Engineering a minibinder against nitrous oxide reductase

The target was nitrous oxide reductase from Bacteroidota, in a sequence that may represent only one domain: MKATIILLIGLAMLGCSAKPEPLVFGKDACYTCKMTLVDSKYGAELVTQKGKIYKFDDLNCMLNFYHSGYEEVSDFKFVQVIDFSKPEKLIDAQHAWYVKSANLRTPMASEVAAFETEESTQVFKKEWNGVLLSWGEIQTQFK

The starting design was a minibinder of 65 residues: MEELRSFYEYAKENGSRQEYYYLMYLVSQYASDEEYEEMKEKRQNPDDEELRRVALEFAERKINQ

Structure prediction before any mutation:
Amino acid sequence: MKATIILLIGLAMLGCSAKPEPLVFGKDACYTCKMTLVDSKYGAELVTQKGKIYKFDDLNCMLNFYHSGYEEVSDFKFVQVIDFSKPEKLIDAQHAWYVKSANLRTPMASEVAAFETEESTQVFKKEWNGVLLSWGEIQTQFK
Amino acid sequence: MEELRSFYEYAKENGSRQEYYYLMYLVSQYASDEEYEEMKEKRQNPDDEELRRVALEFAERKINQ
Repeated sequence: MKATIILLIGLAMLGCSAKPEPLVFGKDACYTCKMTLVDSKYGAELVTQKGKIYKFDDLNCMLNFYHSGYEEVSDFKFVQVIDFSKPEKLIDAQHAWYVKSANLRTPMASEVAAFETEESTQVFKKEWNGVLLSWGEIQTQFK
Repeated sequence: MEELRSFYEYAKENGSRQEYYYLMYLVSQYASDEEYEEMKEKRQNPDDEELRRVALEFAERKINQ
């Protein structure tokens, strides 16, 4: 009786405790294009308030899903992208910096890399002769 | 280039959308700027048969150069 109550309470608490998880390159597949995640310099993850996790191999795959209406945008608790300069590291997409360049051949041809810091962004912007974009600006590129 | 040839042979026999997109990513690493732009245009909303045809065609072009 008490053990049953504890189990039910614990299950409800798990449903309210959504958390991000790492992208597992070589194993995870992009939810949009179904390609296995193969390049650790790119990728994205969406986590809903209910704890559903969606993983992506490129920014355009994530943004197409993000704006698709499959989930309400307000239901995404974590919106994360890989920092190009620190492979496999997920950072907050809404505060990340973005470089778009025709010289950057990404897994699904978004041609965009994301960065945690302005300093690293400026280095690659110059190297790739790219354009600096914000989270707001990048969203208009892939609706 | 041996990586591209090896995966091309695998994808030709065993491919699905997943393998064809990956094949195009591999090809894109060797493509000229002109070829890369053509590849981007051709990947817009293909059905499964068209994606297979496009991915194999670009891989074959690059392998046979």

All structures and changes in binding described here were computed, not measured.

The binder lay with its second and third helices against a site made mostly of target loops. From helix 2, Gln18, Tyr21, Tyr22 and Tyr25 covered target Cys33, Lys34, Met35, Val38, Thr106, Pro107 and Met108. Target Arg105 was held by hydrogen bonds to the backbone of binder Ser28 and Ala31, a salt bridge with Asp33 and packing against Tyr36. Along helix 3, Tyr36 and Lys40 made polar contacts with target Glu111, Glu37 placed a like charge near it, and Arg43 rested on target Met108. This design served as the first lead.

1. Carrying Y22N+Y25L, the modelled complex appeared far less stable than that of the starting design. In helix 2, Tyr22 had covered target Met35 and Val38, while Tyr25 had lain against target Val38, Thr106 and Pro107 and hydrogen-bonded to Asp39. The variant could not be placed reliably on the target. Removing both rings probably stripped too much surface from this largely nonpolar patch, and the starting design remained the current lead.

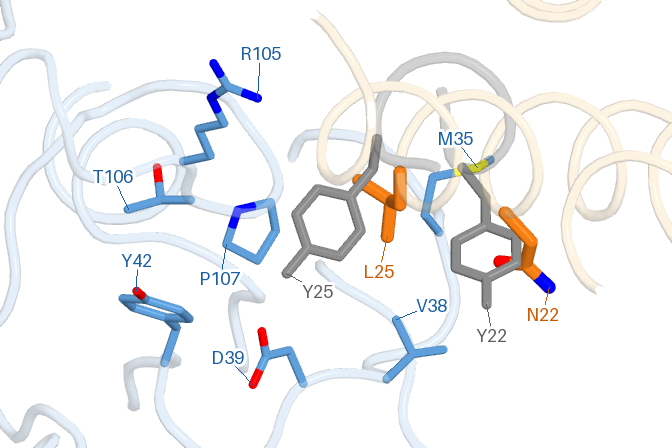
Y22N+Y25L near target Met35, Val38, Asp39 and Pro107, with old side chains in gray, new ones in orange and target residues in blue. Only one of the repeated predictions is pictured each time, with dashes for its possible hydrogen bonds; the text follows the consensus of the predictions, so the two can differ.

2. Engineered into the current lead, Y22E+K40Y was predicted to leave binding about the same. Glu22 still lay against target Met35 and Val38, and binder Tyr25 now reached that methionine too. In helix 3, Tyr40 kept the lysine's contact with target Ala109 but lost its salt bridge to Glu111, while binder Glu37 no longer sat close to that like charge. Gains and losses may have cancelled, and neither mutation was kept.

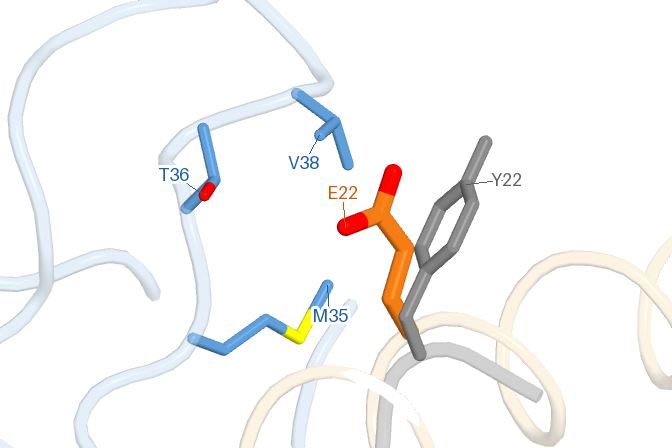
Y22E beside target Met35, Thr36 and Val38.

3. For Y21M+K40L, the predicted outcome was a loss of affinity. Met21 stayed on target Met108 but traded Cys33 for Met35, and binder Gln18 gained a hydrogen bond to the backbone of target Lys34. Leu40 only grazed target Ala109 and could not pair with Glu111. The missing salt bridge was a plausible cause, although the two mutations were not separated.

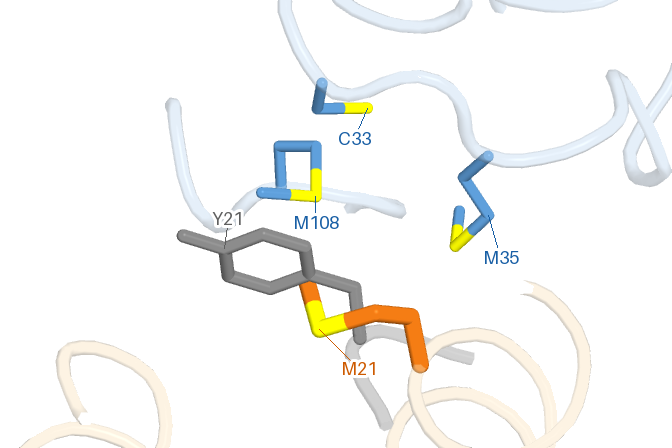
Y21M among target Cys33, Met35 and Met108.

4. With Y25R+R43W, the computed complex appeared far less stable than that of the current lead. Tyr25 had bridged target Val38 and Pro107, and Arg43, in helix 3, had leaned on target Met108. No dependable binding mode emerged for the variant. A flexible, charged arginine may have been a poor substitute for the ring, though the bulky tryptophan could also have contributed.

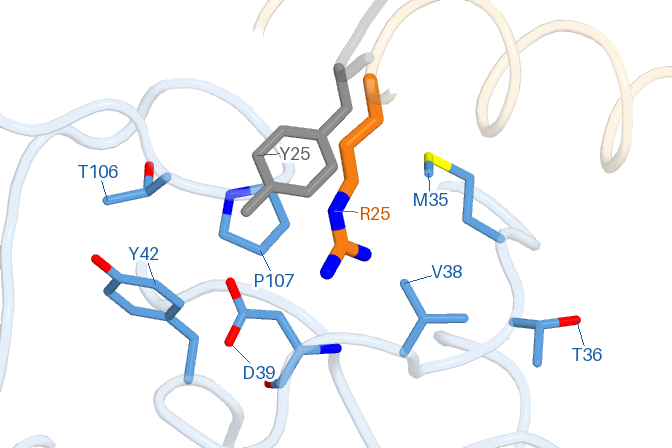
Y25R with target residues including Val38, Asp39, Thr106 and Pro107.

5. Introduced into helix 3, D33E+Y36R was predicted to loosen binding greatly. Asp33 and Tyr36 had both held target Arg105, and the tyrosine had also hydrogen-bonded to target Glu111. The new contacts were too uncertain to describe. An arginine at binder position 36 might have repelled target Arg105, and the longer acid at 33 might have misaligned the salt bridge.

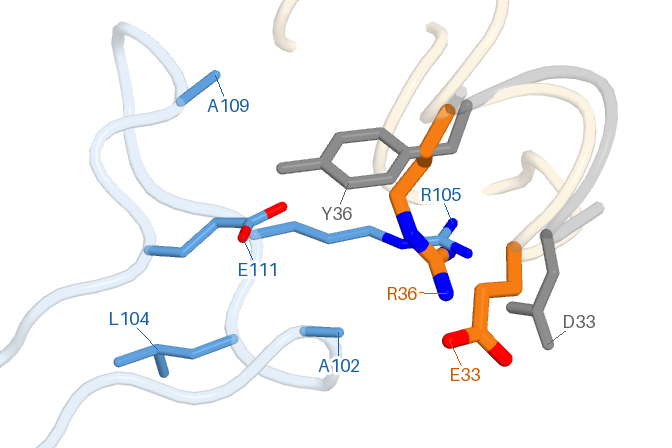
D33E+Y36R, overlaid on the earlier design's pose, near target Leu104, Arg105 and Glu111.

6. The prediction for Y25T+Q29E was a large loss of affinity. In helix 2, Gln29 had only brushed target Arg105, whereas Tyr25 had made extensive contacts, and the variant found no convincing placement. Threonine is short and favors helices poorly, so it probably could not span target Val38 and Pro107 as the ring had. Its effect was not isolated from that of Q29E.

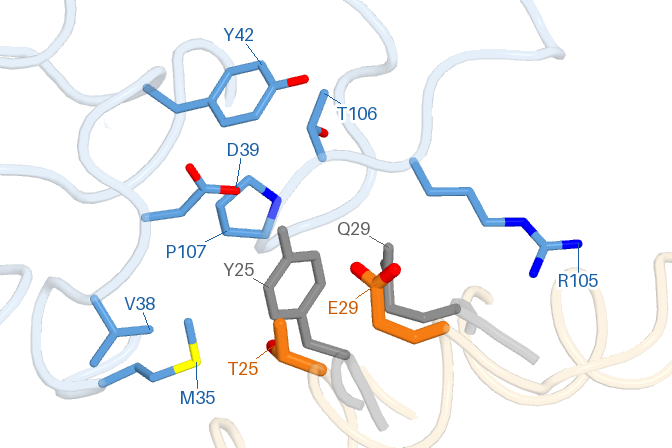
Y25T+Q29E facing target Val38, Asp39, Arg105 and Pro107.

7. Carrying K40Y alone, the modelled complex appeared less stable than that of the current lead. Lys40 had touched target Ala109 and paired with Glu111, and with tyrosine there the binder's position became uncertain. This suggested that the positive charge mattered, and that Y22E had somehow offset its removal in variant 2.

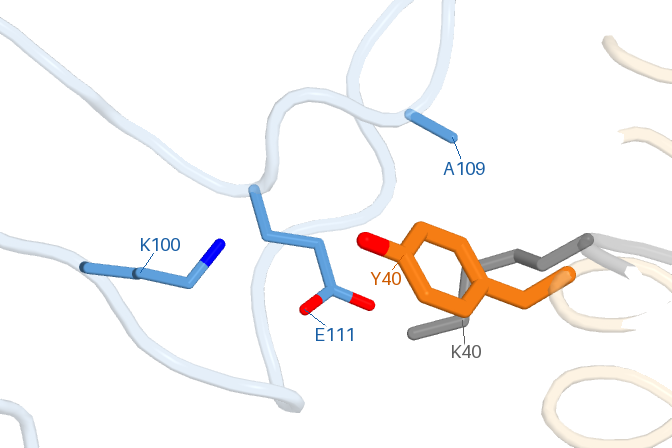
K40Y near target Lys100, Ala109 and Glu111.

8. Engineered into the current lead, Q18A+Y30E was predicted to tighten binding. Both sites lay in helix 2. Ala18 touched target Lys34 as the glutamine had, and neither residue at position 30 made steady contact with the target. Binder Gln29, however, gained a hydrogen bond to the backbone of target Arg105. The helix may have settled more favorably, but neither mutation could be credited alone. This variant became the current lead.

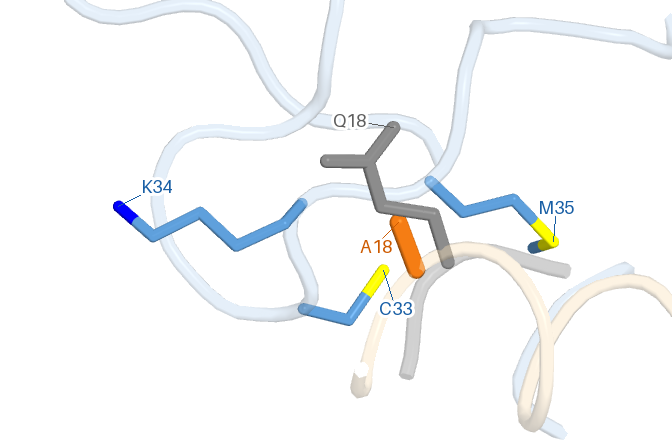
Q18A beside target Cys33, Lys34 and Met35.

9. For Y36Q, the predicted outcome was a loss of affinity relative to the new lead. Gln36 still lay against target Arg105 but lacked the tyrosine's hydrogen bond to Glu111. A new hydrogen bond from binder Arg43 to the backbone of target Met108 did not compensate. Tyrosine probably suited this helix 3 site because its ring could support the arginine while its hydroxyl reached the glutamate.

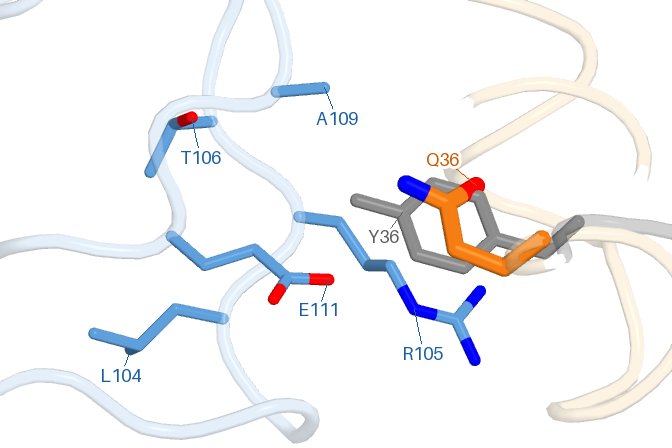
Y36Q with target residues including Arg105, Ala109 and Glu111.

10. With K40I, the computed complex appeared far less stable than that of the current lead. Lys40 had packed against target Glu111 and formed a salt bridge with it, and the variant had no well-defined position on the target. As with tyrosine, the likely problem was an uncharged side chain facing a carboxylate, perhaps made worse by isoleucine's branching close to the backbone.

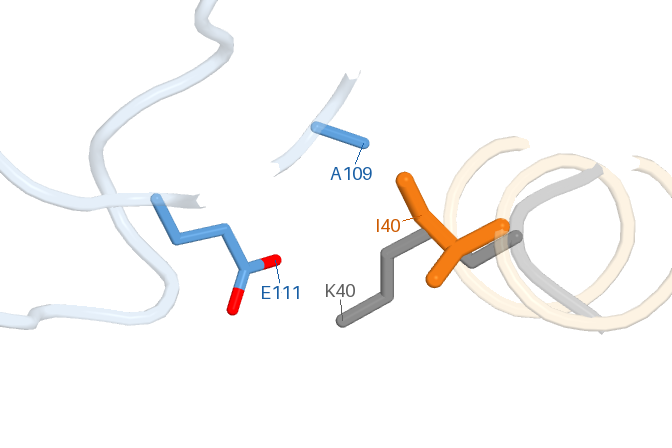
K40I, overlaid on the earlier design's pose, beside target Ala109 and Glu111.

11. Introduced into helix 2, R17G+Y21L was predicted roughly to preserve binding. Gly17 gave up the arginine's marginal contact with target Cys33. Leu21 also lost that cysteine but stayed on target Met108, while binder Arg43 left target Ala109. A smaller hydrophobic residue thus seemed adequate at position 21, at least in this pairing. With no clear gain, the current lead was retained.

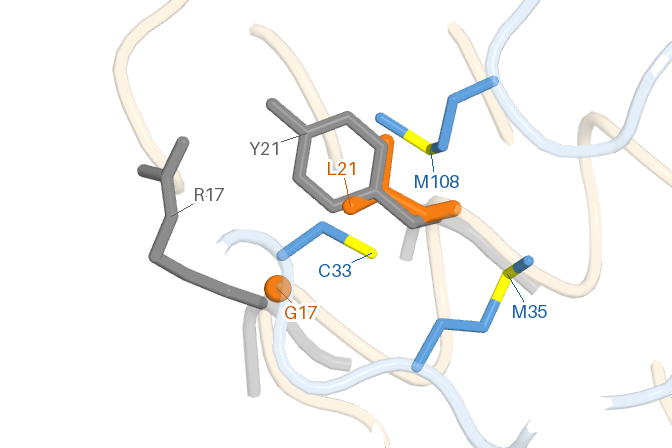
R17G+Y21L near target Cys33, Met35 and Met108.

12. The prediction for A31R+R43M was a large loss of affinity. Ala31, in the loop between helices 2 and 3, had offered its backbone to target Arg105, and Arg43 had touched target Ala109. The variant yielded no trustworthy arrangement. A bulky positive side chain may have disturbed the site that received the target's arginine, although a cost from R43M could not be excluded.

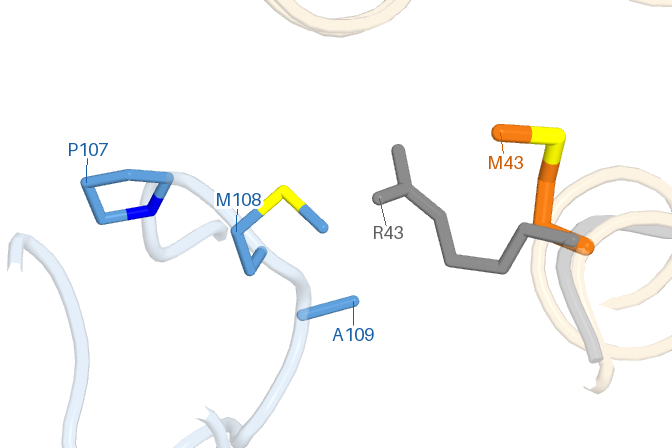
R43M, overlaid on the earlier design's pose, near target Pro107, Met108 and Ala109.

13. Carrying Y21D+A31T, the modelled complex appeared far less stable than that of the current lead. Asp21 left target Cys33 and Met108 for Met35 and Thr36, hydrogen-bonding to the latter's side chain and backbone. Thr31 kept the backbone bond to target Arg105, and Tyr25 gained packing against target Asp39. However, Ala18 lost target Lys34, and Tyr36 lost its bond to target Glu111. The new polar contacts apparently did not repay the loss of hydrophobic packing and the shift in fit.

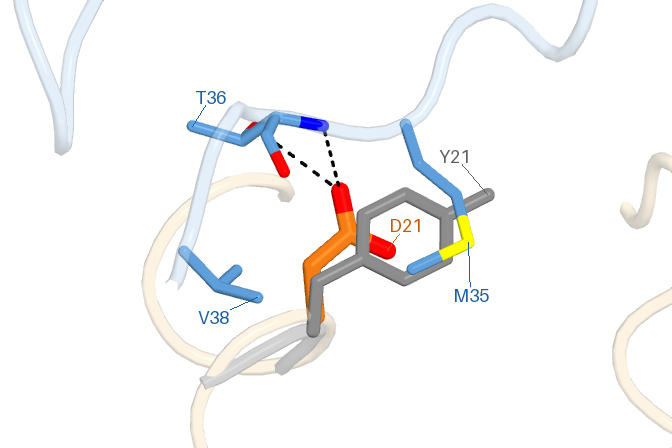
Y21D near target Met35, Thr36 and Val38, with the old binder overlaid on the new pose.

14. Engineered into the current lead, the A18E mutation was predicted to loosen binding. Glu18 rested against target Lys34 as alanine had, but gained no salt bridge despite the opposite charges. The contacts did not explain the loss, and alanine was kept.

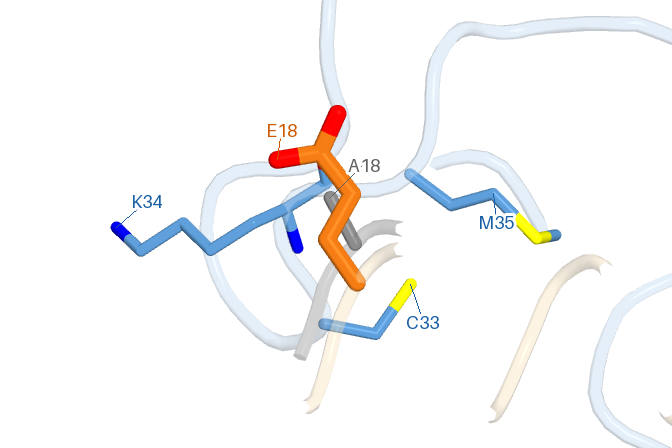
A18E beside target Cys33, Lys34 and Met35.

15. For Y21F+Y25N, the predicted outcome was a large loss of affinity. Tyr21 had covered target Cys33 and Met108, and Tyr25 target Val38 and Pro107, but their replacements could not be located with confidence. Because phenylalanine retains the ring and leucine had been tolerated at 21, the small, polar Asn25 was the likelier cause.

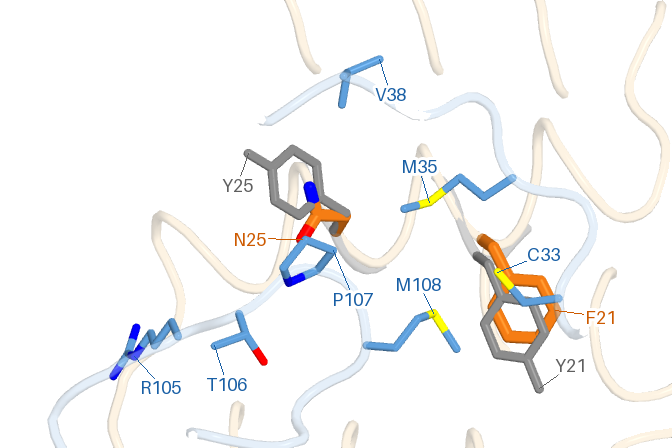
Y21F+Y25N facing target Cys33, Val38, Pro107 and Met108.

16. With R43F+D47S, the computed complex appeared more stable than that of the current lead. Where Arg43 had touched only target Ala109, Phe43 covered both Met108 and Ala109. Position 47, in a binder loop, made no lasting contact before or after. An aromatic ring on this nonpolar patch was the more evident explanation, though an indirect effect of Ser47 remained possible. Both mutations were carried forward.

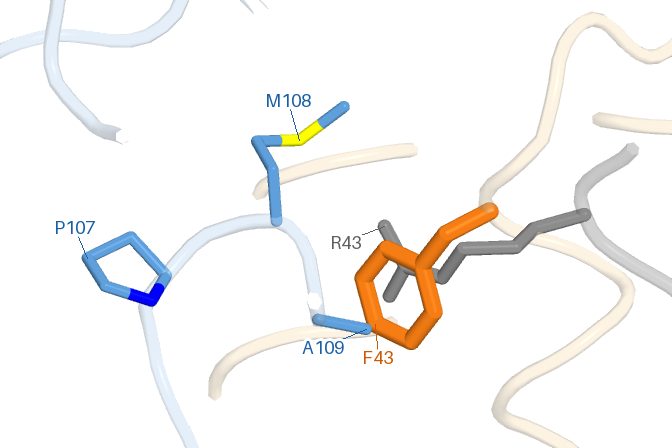
R43F next to target Pro107, Met108 and Ala109.

17. Introduced into this new lead, the R17Y mutation was predicted to loosen binding greatly. Tyr17, in helix 2, packed against target Cys33, which the arginine had scarcely reached, but binder Phe43 lost both target Met108 and Ala109. The added ring may have tilted the binder, gaining one contact at the expense of more valuable ones on helix 3. Arg17 was retained.

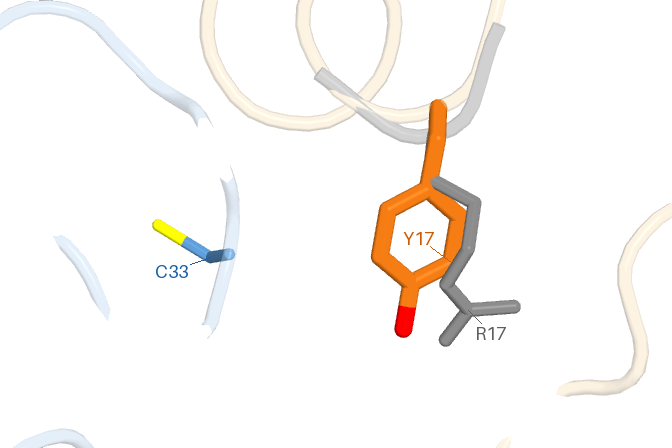
R17Y beside target Cys33.

18. The prediction for Q44F was a gain of affinity. Gln44, in the loop just after helix 3, had made no steady contact, whereas Phe44 lay against target Ala109. The second ring probably extended the hydrophobic cover begun by binder Phe43, and no existing contact was lost. This variant became the current lead.

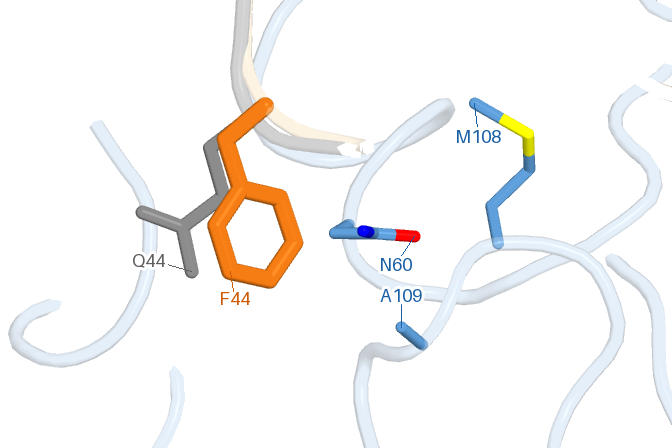
Q44F near target Asn60, Met108 and Ala109.

19. Carrying F43M, the modelled complex appeared less stable than that of the current lead. Met43 still touched target Met108 and Ala109, but binder Phe44 lost its contact with that alanine while Lys40 gained one. The rigid ring at 43 may have both filled the patch and positioned its neighbor better than flexible methionine could. Phe43 was kept.

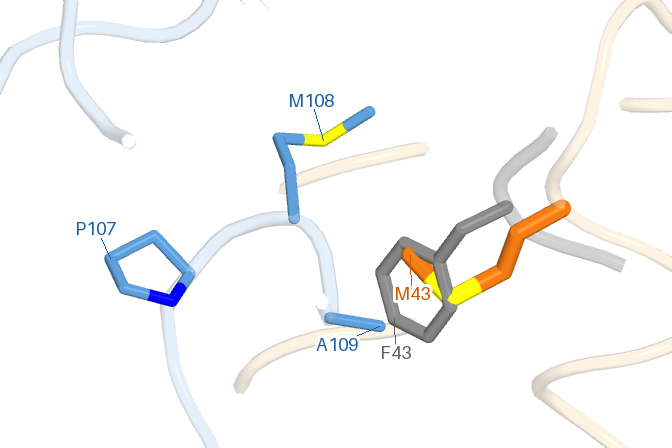
F43M next to target Pro107, Met108 and Ala109.

The best design overall was variant 18, which carried Q18A+Y30E+R43F+Q44F+D47S and was predicted to bind far better than the start, with a confidently modelled interface. Its sequence was: MEELRSFYEYAKENGSRAEYYYLMYLVSQEASDEEYEEMKEKFFNPSDEELRRVALEFAERKINQ

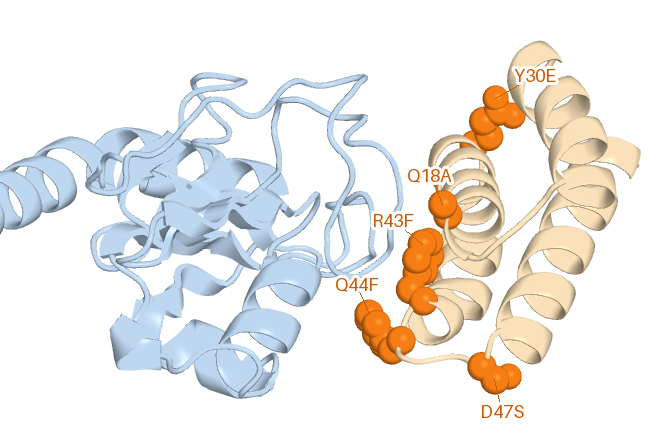
The whole final complex, with the target in pale blue, the binder in pale orange and side chains that differ from the start as orange spheres.

Taken together, the predictions favored a binder that covered the target's nonpolar loop residues while satisfying its Arg105 and Glu111. On helix 2, they favored tyrosine at 25, over target Val38 and Pro107: every variant that replaced it fared far worse, although each carried a second mutation. Position 21 appeared to need a hydrophobic side chain against target Met108. Tyr22, over target Met35 and Val38, could give way to glutamate in one pairing, and alanine was preferred to glutamate at 18.

Around target Arg105, the favored arrangement combined hydrogen bonds from binder Ser28, Gln29 and Ala31 with an acid at 33 and a tyrosine at 36. That tyrosine and a lysine at 40 also engaged target Glu111. Phenylalanines at binder positions 43 and 44 were favored over target Met108 and Ala109. The predictions argued against uncharged replacements at 40, glutamine at 36 and a ring at 17, and, on the weaker evidence of paired mutations, against aspartate at 21 or added positive charge near target Arg105. New contacts tended to improve predicted binding when they left the established ones in place.